The starting design was an 86-residue helical minibinder, modelled against a GST C-terminal domain-containing protein from Dothideomycetes.

Target sequence: MPPITLYFLQASRCIRTAWLLEELGLDYELVFSDRVNQKAPEDFKLASGNPLGKFPTIKDGKLTIGESDPAQRVKVRQWIHASEATFALHALAILYARWNVKDVPEGALEAAEERMAVNVQNDMSWLETELSLSPGQFLCGDHVTAADIMMQFSAQFILARDLGTLGKEWPNINKWLEACKKTDSYQRAVKKTGYEL

Starting design: SSDEEEVERELQKFAEAFARVFGFPISKKNQRKLKRILRRAKKKGISLQKVLARVGIRRLAAAAREGSDAALERVLDDVAEEVAAQ

Computed backbone of the complex, before any changes:
């Protein structure tokens, strides 16, 4: 019986699905598409199987750790939310401005991006601090969880496209991204998919 | 039977990986539900790997809304209906 077919768009969230399947030890077949005009072809969008929709922002006043709810479970969930609800949201605002804002004075877009960058700076500095506090190489400890799977793409995308980075370096994020790249599961996903960002 | 041994083996492997990746174990209730889904899939000639991949992908997609065993139960209910209809 054939395994699941993963419809994979180059330079997209699809790497999360491939990495997840590798971490779960599950087989998959690949149908690959490159981007056309920086976007997925329309018919491919419907078939991609991207597990990431847009998420509502959850306002979280205080996290109450339930008696049966371990801190790691809460932490993994928080990062899954943040990967889309803050990191991707803030970065895409800048990217969409680059794609769609035309016919403006030279430097005007850059000035707008500098103003929007504060949210990305806050996001990346939060991630940097949390990585410094991790007891292992990964967001939640010594092994890959869904937190890393979801956050790796968001952080990599921000850095690779210079979305609000303003030339700043985050050494713990860089170290963490290298740790993710060195995992056998990530390398298998990249090799099979040909993923590039 | 050898089919039952395969279902049990695949369930155990998946449950171990699931707990590592998602940070919580699949409850005994949901393990029984997943086992029934895998048995039905096996009878219908549906790949167990395909069923488990659907569960993992959908659980990841749902995790931002709800990071609990209850969210997994809803995913399993949806997958069970799909397996039954196929």
């Amino acid at each position: 019986m054939p395994p699941i077919t993963l419809y994979f768009l180059q330079a997209s969230r699809c790497i999360r699905t491939a990495w997840l399947l590798e971490e779960l030890g599950l087989d998959y077949e690949l149908v690959f598409s490159d981007r056309v005009n920086q976007k997925a072809p329309e018919d491919f969008k419907l078939a991609s199987g991207n597990p990431l929709g847009k998420f509502p922002t959850i306002k979280d006043g205080k996290l109450t750790i339930g008696e049966s709810d371990p801190a790691q479970r809460v932490k993994v969930r928080q990062w899954i939310h943040a990967s889309e609800a803050t990191f991707a949201l803030h970065a895409l605002a800048i990217l969409y401005a680059r794609w769609n804002v035309k016919d403006v004075p030279e430097g005007a877009l850059e000035a707008a991006e500098e103003r929007m960058a504060v949210n990305v700076q806050n996001d990346m500095s939060w991630l940097e601090t949390e990585l410094s506090l991790s007891p292992g190489q990964f967001l939640c400890g010594d092994h890959v969880t869904a937190a890393d799977i979801m956050m790796q793409f968001s952080a990599q995308f921000i850095l690779a496209r210079d979305l609000g980075t303003l030339g700043k370096e985050w050494p713990n994020i860089n170290k963490w991204l290298e740790a993710c790249k060195k995992t056998d599961s990530y390398q298998r996903a990249v090799k099979k998919t040909g993923y590039e960002l | 039977s050898s089919d039952e041994e395969e279902v049990e083996r695949e369930l155990q492997k998946f449950a171990e990986a699931f707990a590592r990746v998602f940070g919580f174990p699949i409850s005994k209730k949901n393990q029984r539900k997943l086992k029934r889904i895998l048995r039905r899939a096996k009878k219908k000639g549906i790949s167990l790997q395909k069923v488990l991949a659907r569960v993992g992908i959908r659980r990841l997609a749902a995790a931002a809304r709800e990071g609990s065993d209850a969210a997994l139960e809803r995913v399993l209910d949806d997958v069970a209906e799909e397996v039954a209809a196929q």

Its first and third helices covered a largely hydrophobic patch. From helix 1, Phe14, Ala17, Val21 and Phe22 lay over the target's Leu20, Leu24, Leu26 and Ala146, while Arg20 reached target Glu23 and His143. Helix 3 ran from the target's N-terminal residues across to its Ile80 and His81. All structures and mutational effects here were computed, not measured.

## Step 1: F14L

F14L was predicted to diminish binding and was dropped. In helix 1, Phe14 had rested on target Leu26. A shorter leucine may cover that residue less well, but the variant could not be placed reliably enough to tell.

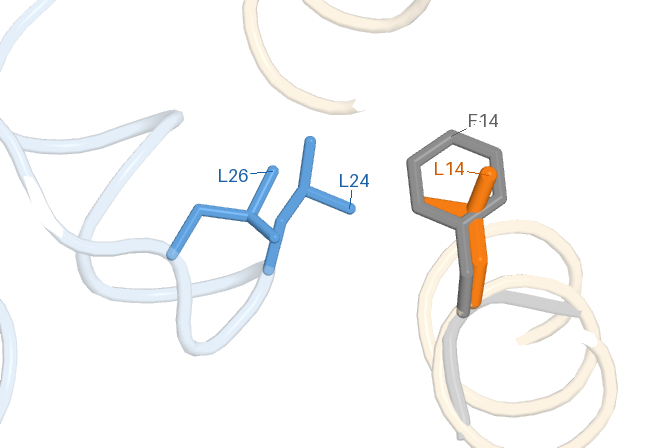
F14L laid onto the earlier pose, with the old side chain gray, the new one orange, and target Leu24 and Leu26 blue. Each close-up shows one of several predicted models, with close polar atoms joined by dashes; the description keeps to bonds found in a majority of the models.

## Step 2: L60M

L60M gave a roughly equivalent binder in the model, so leucine stayed. This helix 3 position kept target Leu20 and Met150 and exchanged Ala146 for Ile149, suggesting that either aliphatic side chain suited the site.

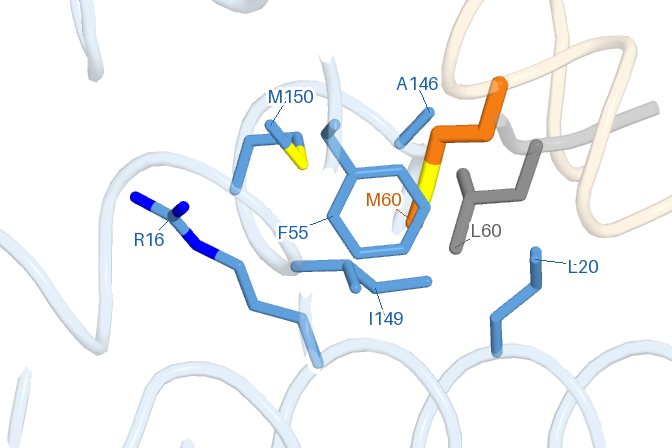
L60M among target Leu20, Ala146, Ile149 and Met150.

## Step 3: G23A

With G23A, predicted target engagement improved, and the variant became the working design. The glycine, in the loop after helix 1, had only grazed target Arg73; alanine settled against target Gln72. Its methyl group may both add contact and restrain the loop.

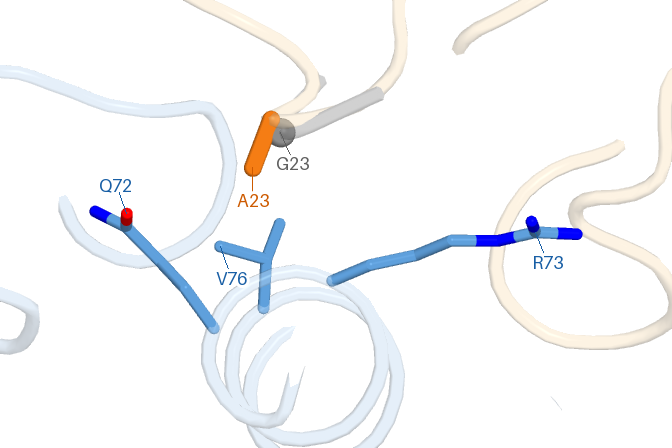
G23A beside target Gln72, Arg73 and Val76.

## Step 4: G67N

G67N seemed to help modelled binding and was kept. In the loop after helix 3, glycine had scarcely reached target Arg73 and Arg77. Asparagine lay against both and hydrogen-bonded with Arg73, including its backbone, plausibly securing this polar edge of the interface.

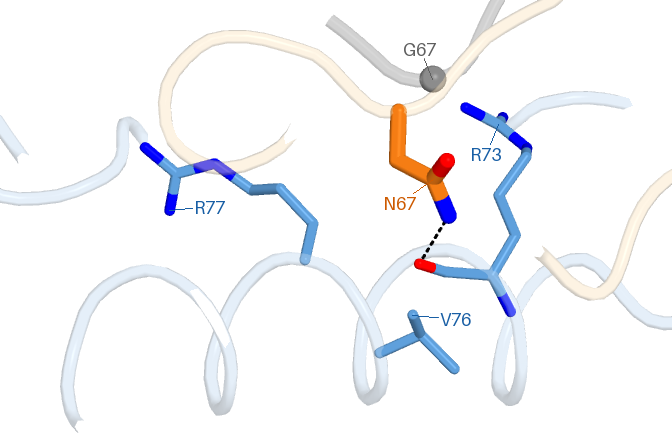
G67N beside target Arg73, Val76 and Arg77.

## Step 5: V21L/A61L/A64E/R65L

The model estimated that V21L/A61L/A64E/R65L weakened binding, and the set was discarded. All the new leucines found target contacts, but the pose shifted, and binder Glu64 lost alanine's hold on target Arg77, Ile80 and His81. That loss, or crowding by the leucines, could be responsible.

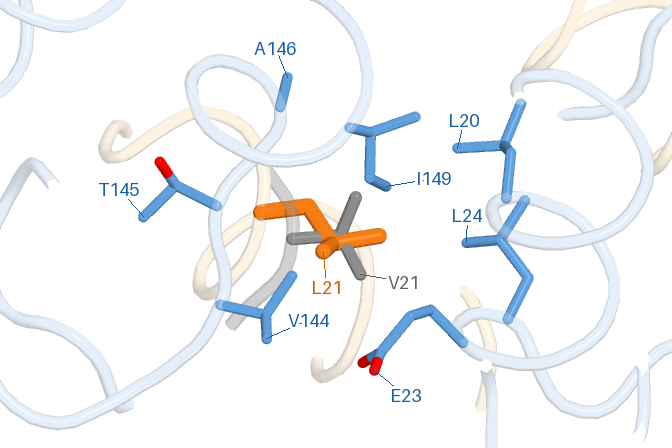
V21L among target Glu23, Leu24, Val144, Thr145 and Ala146.

## Step 6: A53V

Relative to the working design, A53V made a poorer predicted binder, so alanine remained. This helix 3 residue had touched target Ile4, and valine added Leu21 and Leu26. The binder also moved, suggesting that the branched side chain was too bulky for a close fit.

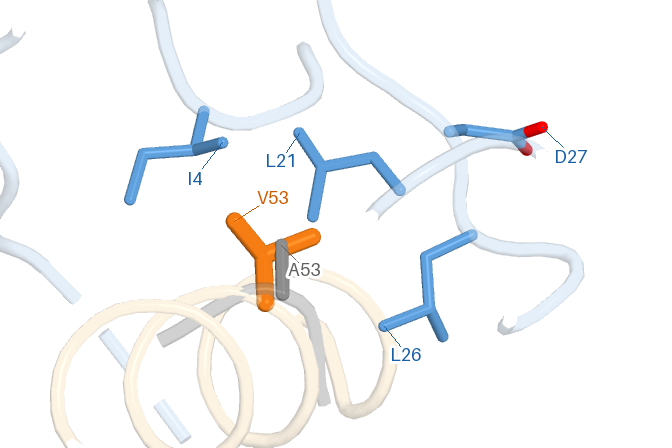
A53V against target Ile4, Leu21 and Leu26.

## Step 7: V21D

Computed engagement fell sharply with V21D, which was rejected. The backbone hydrogen bond to target Ala146 survived, but aspartate gave up valine's packing against target Leu24 and sat near target Glu23. Charge repulsion probably compounded the lost hydrophobic contact.

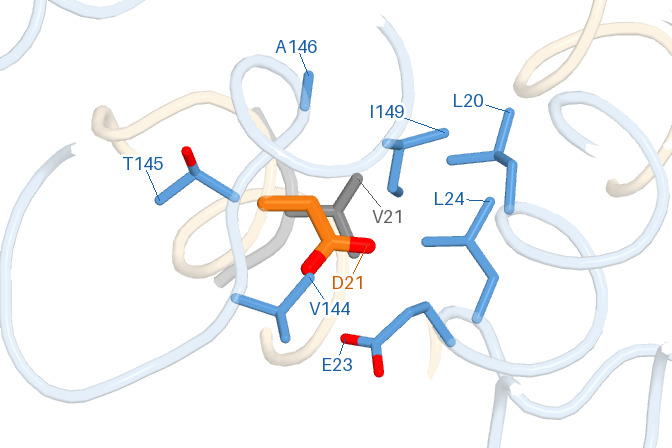
V21D near target Glu23, Leu24 and Ala146.

## Step 8: E16L/R54T/R59Q/L60M

E16L/R54T/R59Q/L60M appeared to benefit predicted binding, and all four were carried forward. In a shifted pose, binder Met60 added target Arg16 and Ile149 to leucine's contacts. Binder positions 16 and 59 had no stable partners before or after, and 54 still only brushed target Ile4. Since L60M alone had been neutral earlier, the gain could not be assigned to it.

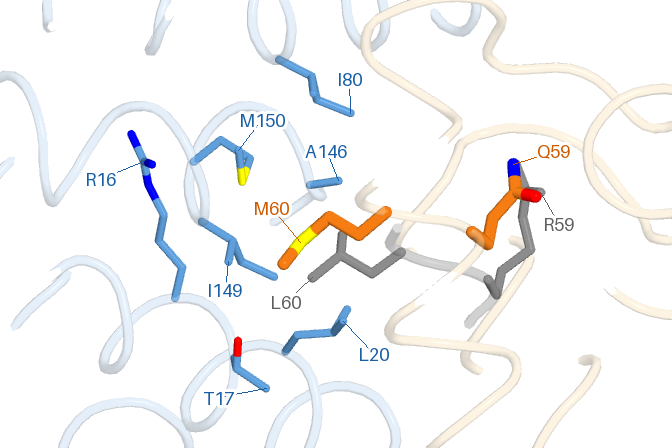
L60M and R59Q with target Arg16, Leu20, Ile149 and Met150.

## Step 9: N30S/Q31R/L48T/V51Q

N30S/Q31R/L48T/V51Q was estimated to reduce binding and was left behind. None of these positions in helices 2 and 3 engaged the target steadily in either design, so direct contacts did not explain the result. The pose was different, perhaps because polar replacements for Leu48 and Val51 disturbed the binder's own packing.

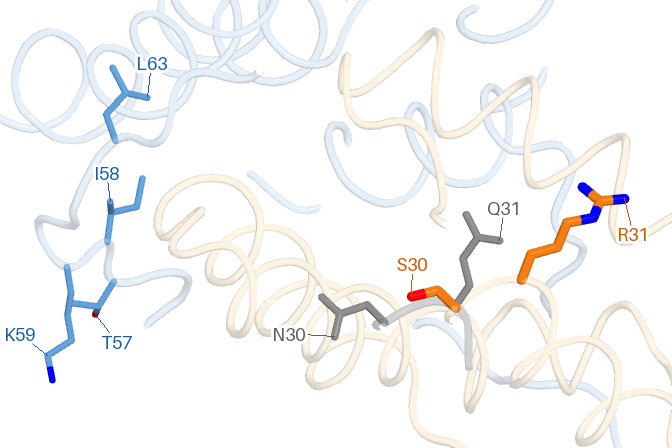
Q31R and N30S with target Thr57, Ile58, Lys59 and Leu63.

## Step 10: E8K/A53M/A63L/Q86H

E8K/A53M/A63L/Q86H produced a far poorer binder in the prediction and was dropped. Binder Met53 reached target Leu21 and Tyr28, Leu63 met target Ile80, and His86 bonded to target Met1, while Lys8 stayed clear. However, the pose shifted, and binder Ser47, Gln49 and Lys50 lost their packing. As with A53V, bulk at 53 may have displaced helix 3, though here it was not isolated.

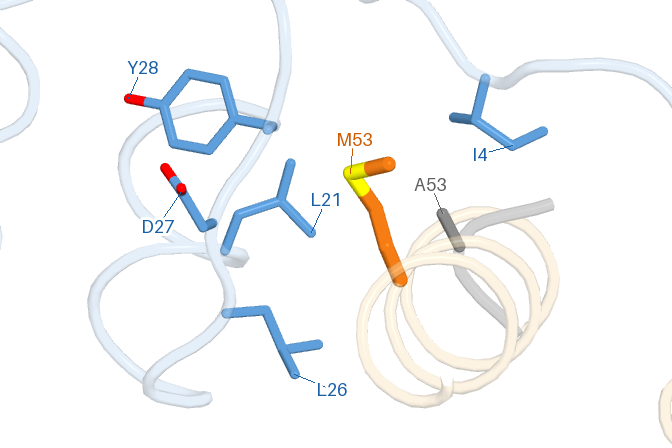
A53M among target Ile4, Leu21 and Tyr28.

## Step 11: N30H/L34E/L38F/Q86K

Modelled engagement declined with N30H/L34E/L38F/Q86K, leaving the working design unchanged. Of these helix 2 and C-terminal residues, only Glu34 even skimmed the target. As the pose moved, binder Asp69 gained a salt bridge to target Arg77, but Asn67 lost its hydrogen bonds with target Arg73, possibly an unfavorable trade.

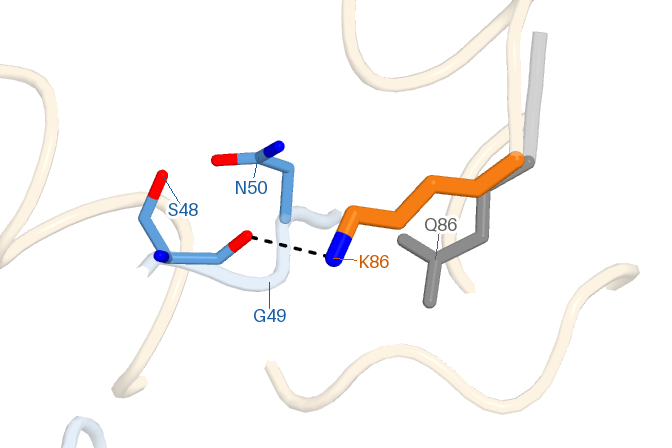
Q86K near target Ser48, Gly49 and Asn50, with the old binder laid onto the new pose.

## Step 12: R20Q

R20Q seemed to hurt computed binding, so arginine was retained. Glutamine still leaned on target His143, but the backbone hydrogen bond to it disappeared as the binder shifted. Arginine's length or charge may have helped position helix 1.

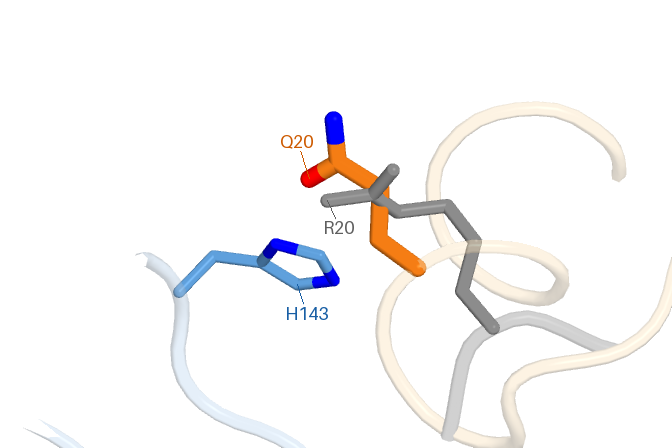
R20Q beside target His143.

## Step 13: G56A/M60L

The model estimated that G56A/M60L boosted binding, and both mutations were adopted. The restored Leu60 kept target Leu20 and Met150 while releasing Arg16 and Ile149. Binder Ala56 lightly touched target Leu26 as well as glycine's neighbors, Leu20 and Leu24. Alanine may have steadied helix 3, although it was not tested alone.

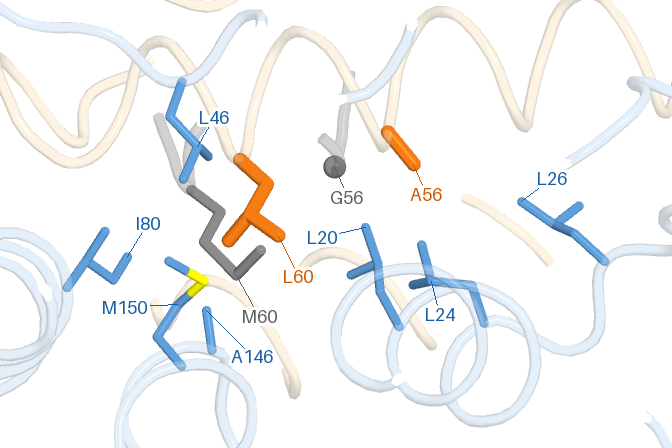
M60L and G56A facing target Leu20, Leu24, Leu26 and Met150.

## Step 14: R20K/R65E/E66F/N67E

Against the working design, R20K/R65E/E66F/N67E made a much weaker predicted binder and was rejected. Binder Lys20 preserved the contacts with target His143, and positions 65 and 66 remained marginal. Glu67 lay against target Thr64, abandoning Arg73 and Arg77. Losing asparagine's hydrogen bonds was a plausible contributor.

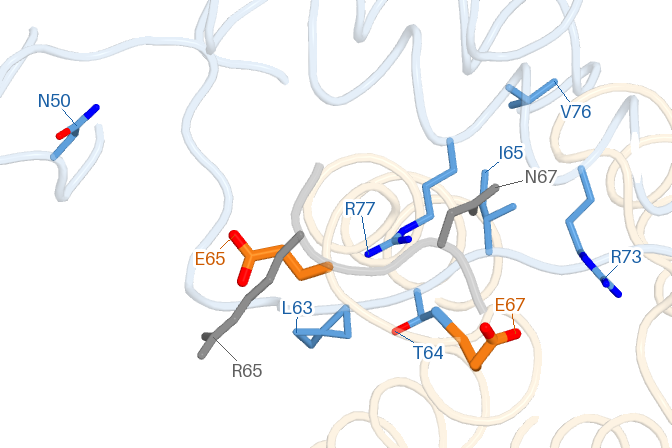
R65E and N67E with target Thr64, Arg73 and Arg77.

## Step 15: R20W/Q49K/A64K/R65E

Predicted engagement dropped steeply with R20W/Q49K/A64K/R65E, which was set aside. Binder Trp20 and Lys64 kept their backbone hydrogen bonds, and position 65 still grazed target Arg77. Lys49, however, lost glutamine's packing on target Leu26 and Asp27 and its bond to the Asp27 backbone. This was the clearest loss, though any of the mutations could have contributed.

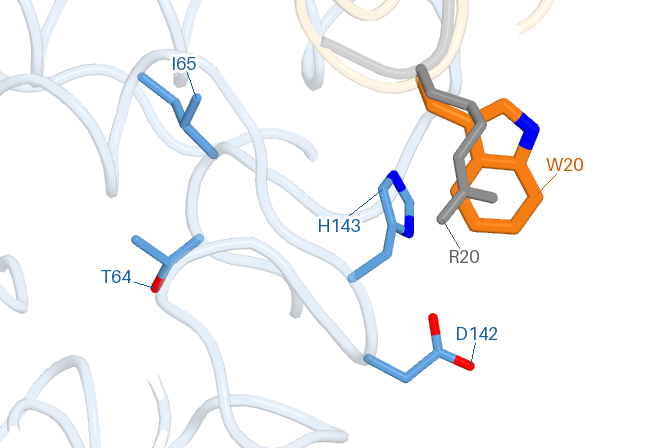
R20W near target Asp142 and His143.

## Step 16: A17M/A56M

A17M/A56M appeared to harm modelled binding severely, and both alanines stayed. Both methionines pressed on target Leu24, while binder Phe14, Val21 and Phe22 lost contact with target Leu26, Leu24 and Leu20, respectively. The added bulk probably pushed helix 1 out of its seat.

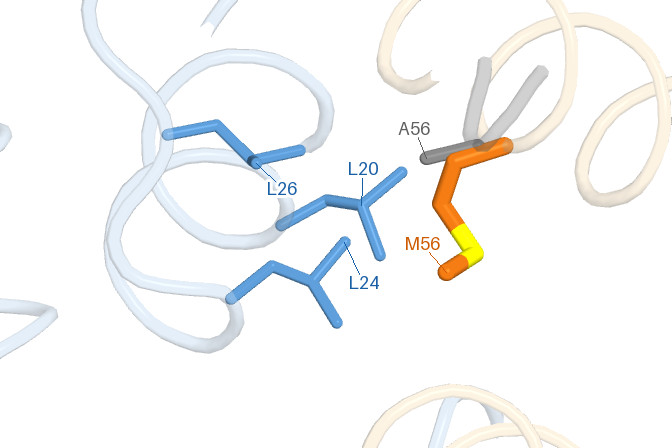
A56M facing target Leu20, Leu24 and Leu26.

## The final design

The best design came from step 13. It carried E16L/G23A/R54T/G56A/R59Q/G67N and was predicted to bind far better than the start, with a confidently modelled interface.

Final sequence: SSDEEEVERELQKFALAFARVFAFPISKKNQRKLKRILRRAKKKGISLQKVLATVAIRQLAAAARENSDAALERVLDDVAEEVAAQ

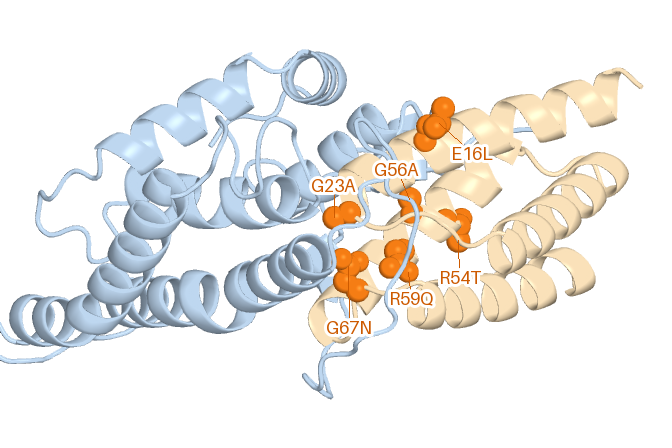
The final complex, with the target pale blue, the binder pale orange, and side chains that differ from the start as orange spheres.

The predictions favored a close hydrophobic fit over the target's Leu20, Leu21, Leu24 and Leu26, supplied by binder Phe14, Val21, Phe22, Leu52 and Ile57, with leucine or methionine at 60. Between these, they favored small alanines at 17, 53 and 56. Around the rim, they favored binder Ala23 against target Gln72, and hydrogen bonds from binder Arg20, Gln49, Ala64 and Asn67 to target His143, Asp27, Arg77 and Arg73, respectively.

Single mutations argued against an acid at binder position 21, valine at 53, leucine at 14 and glutamine at 20. Combined mutations suggested, less directly, avoiding bulk at 17 and 56 and charged replacements for Gln49 or Asn67. Larger side chains often found new contacts while predicted binding fell, apparently because they disturbed how the two helices sat.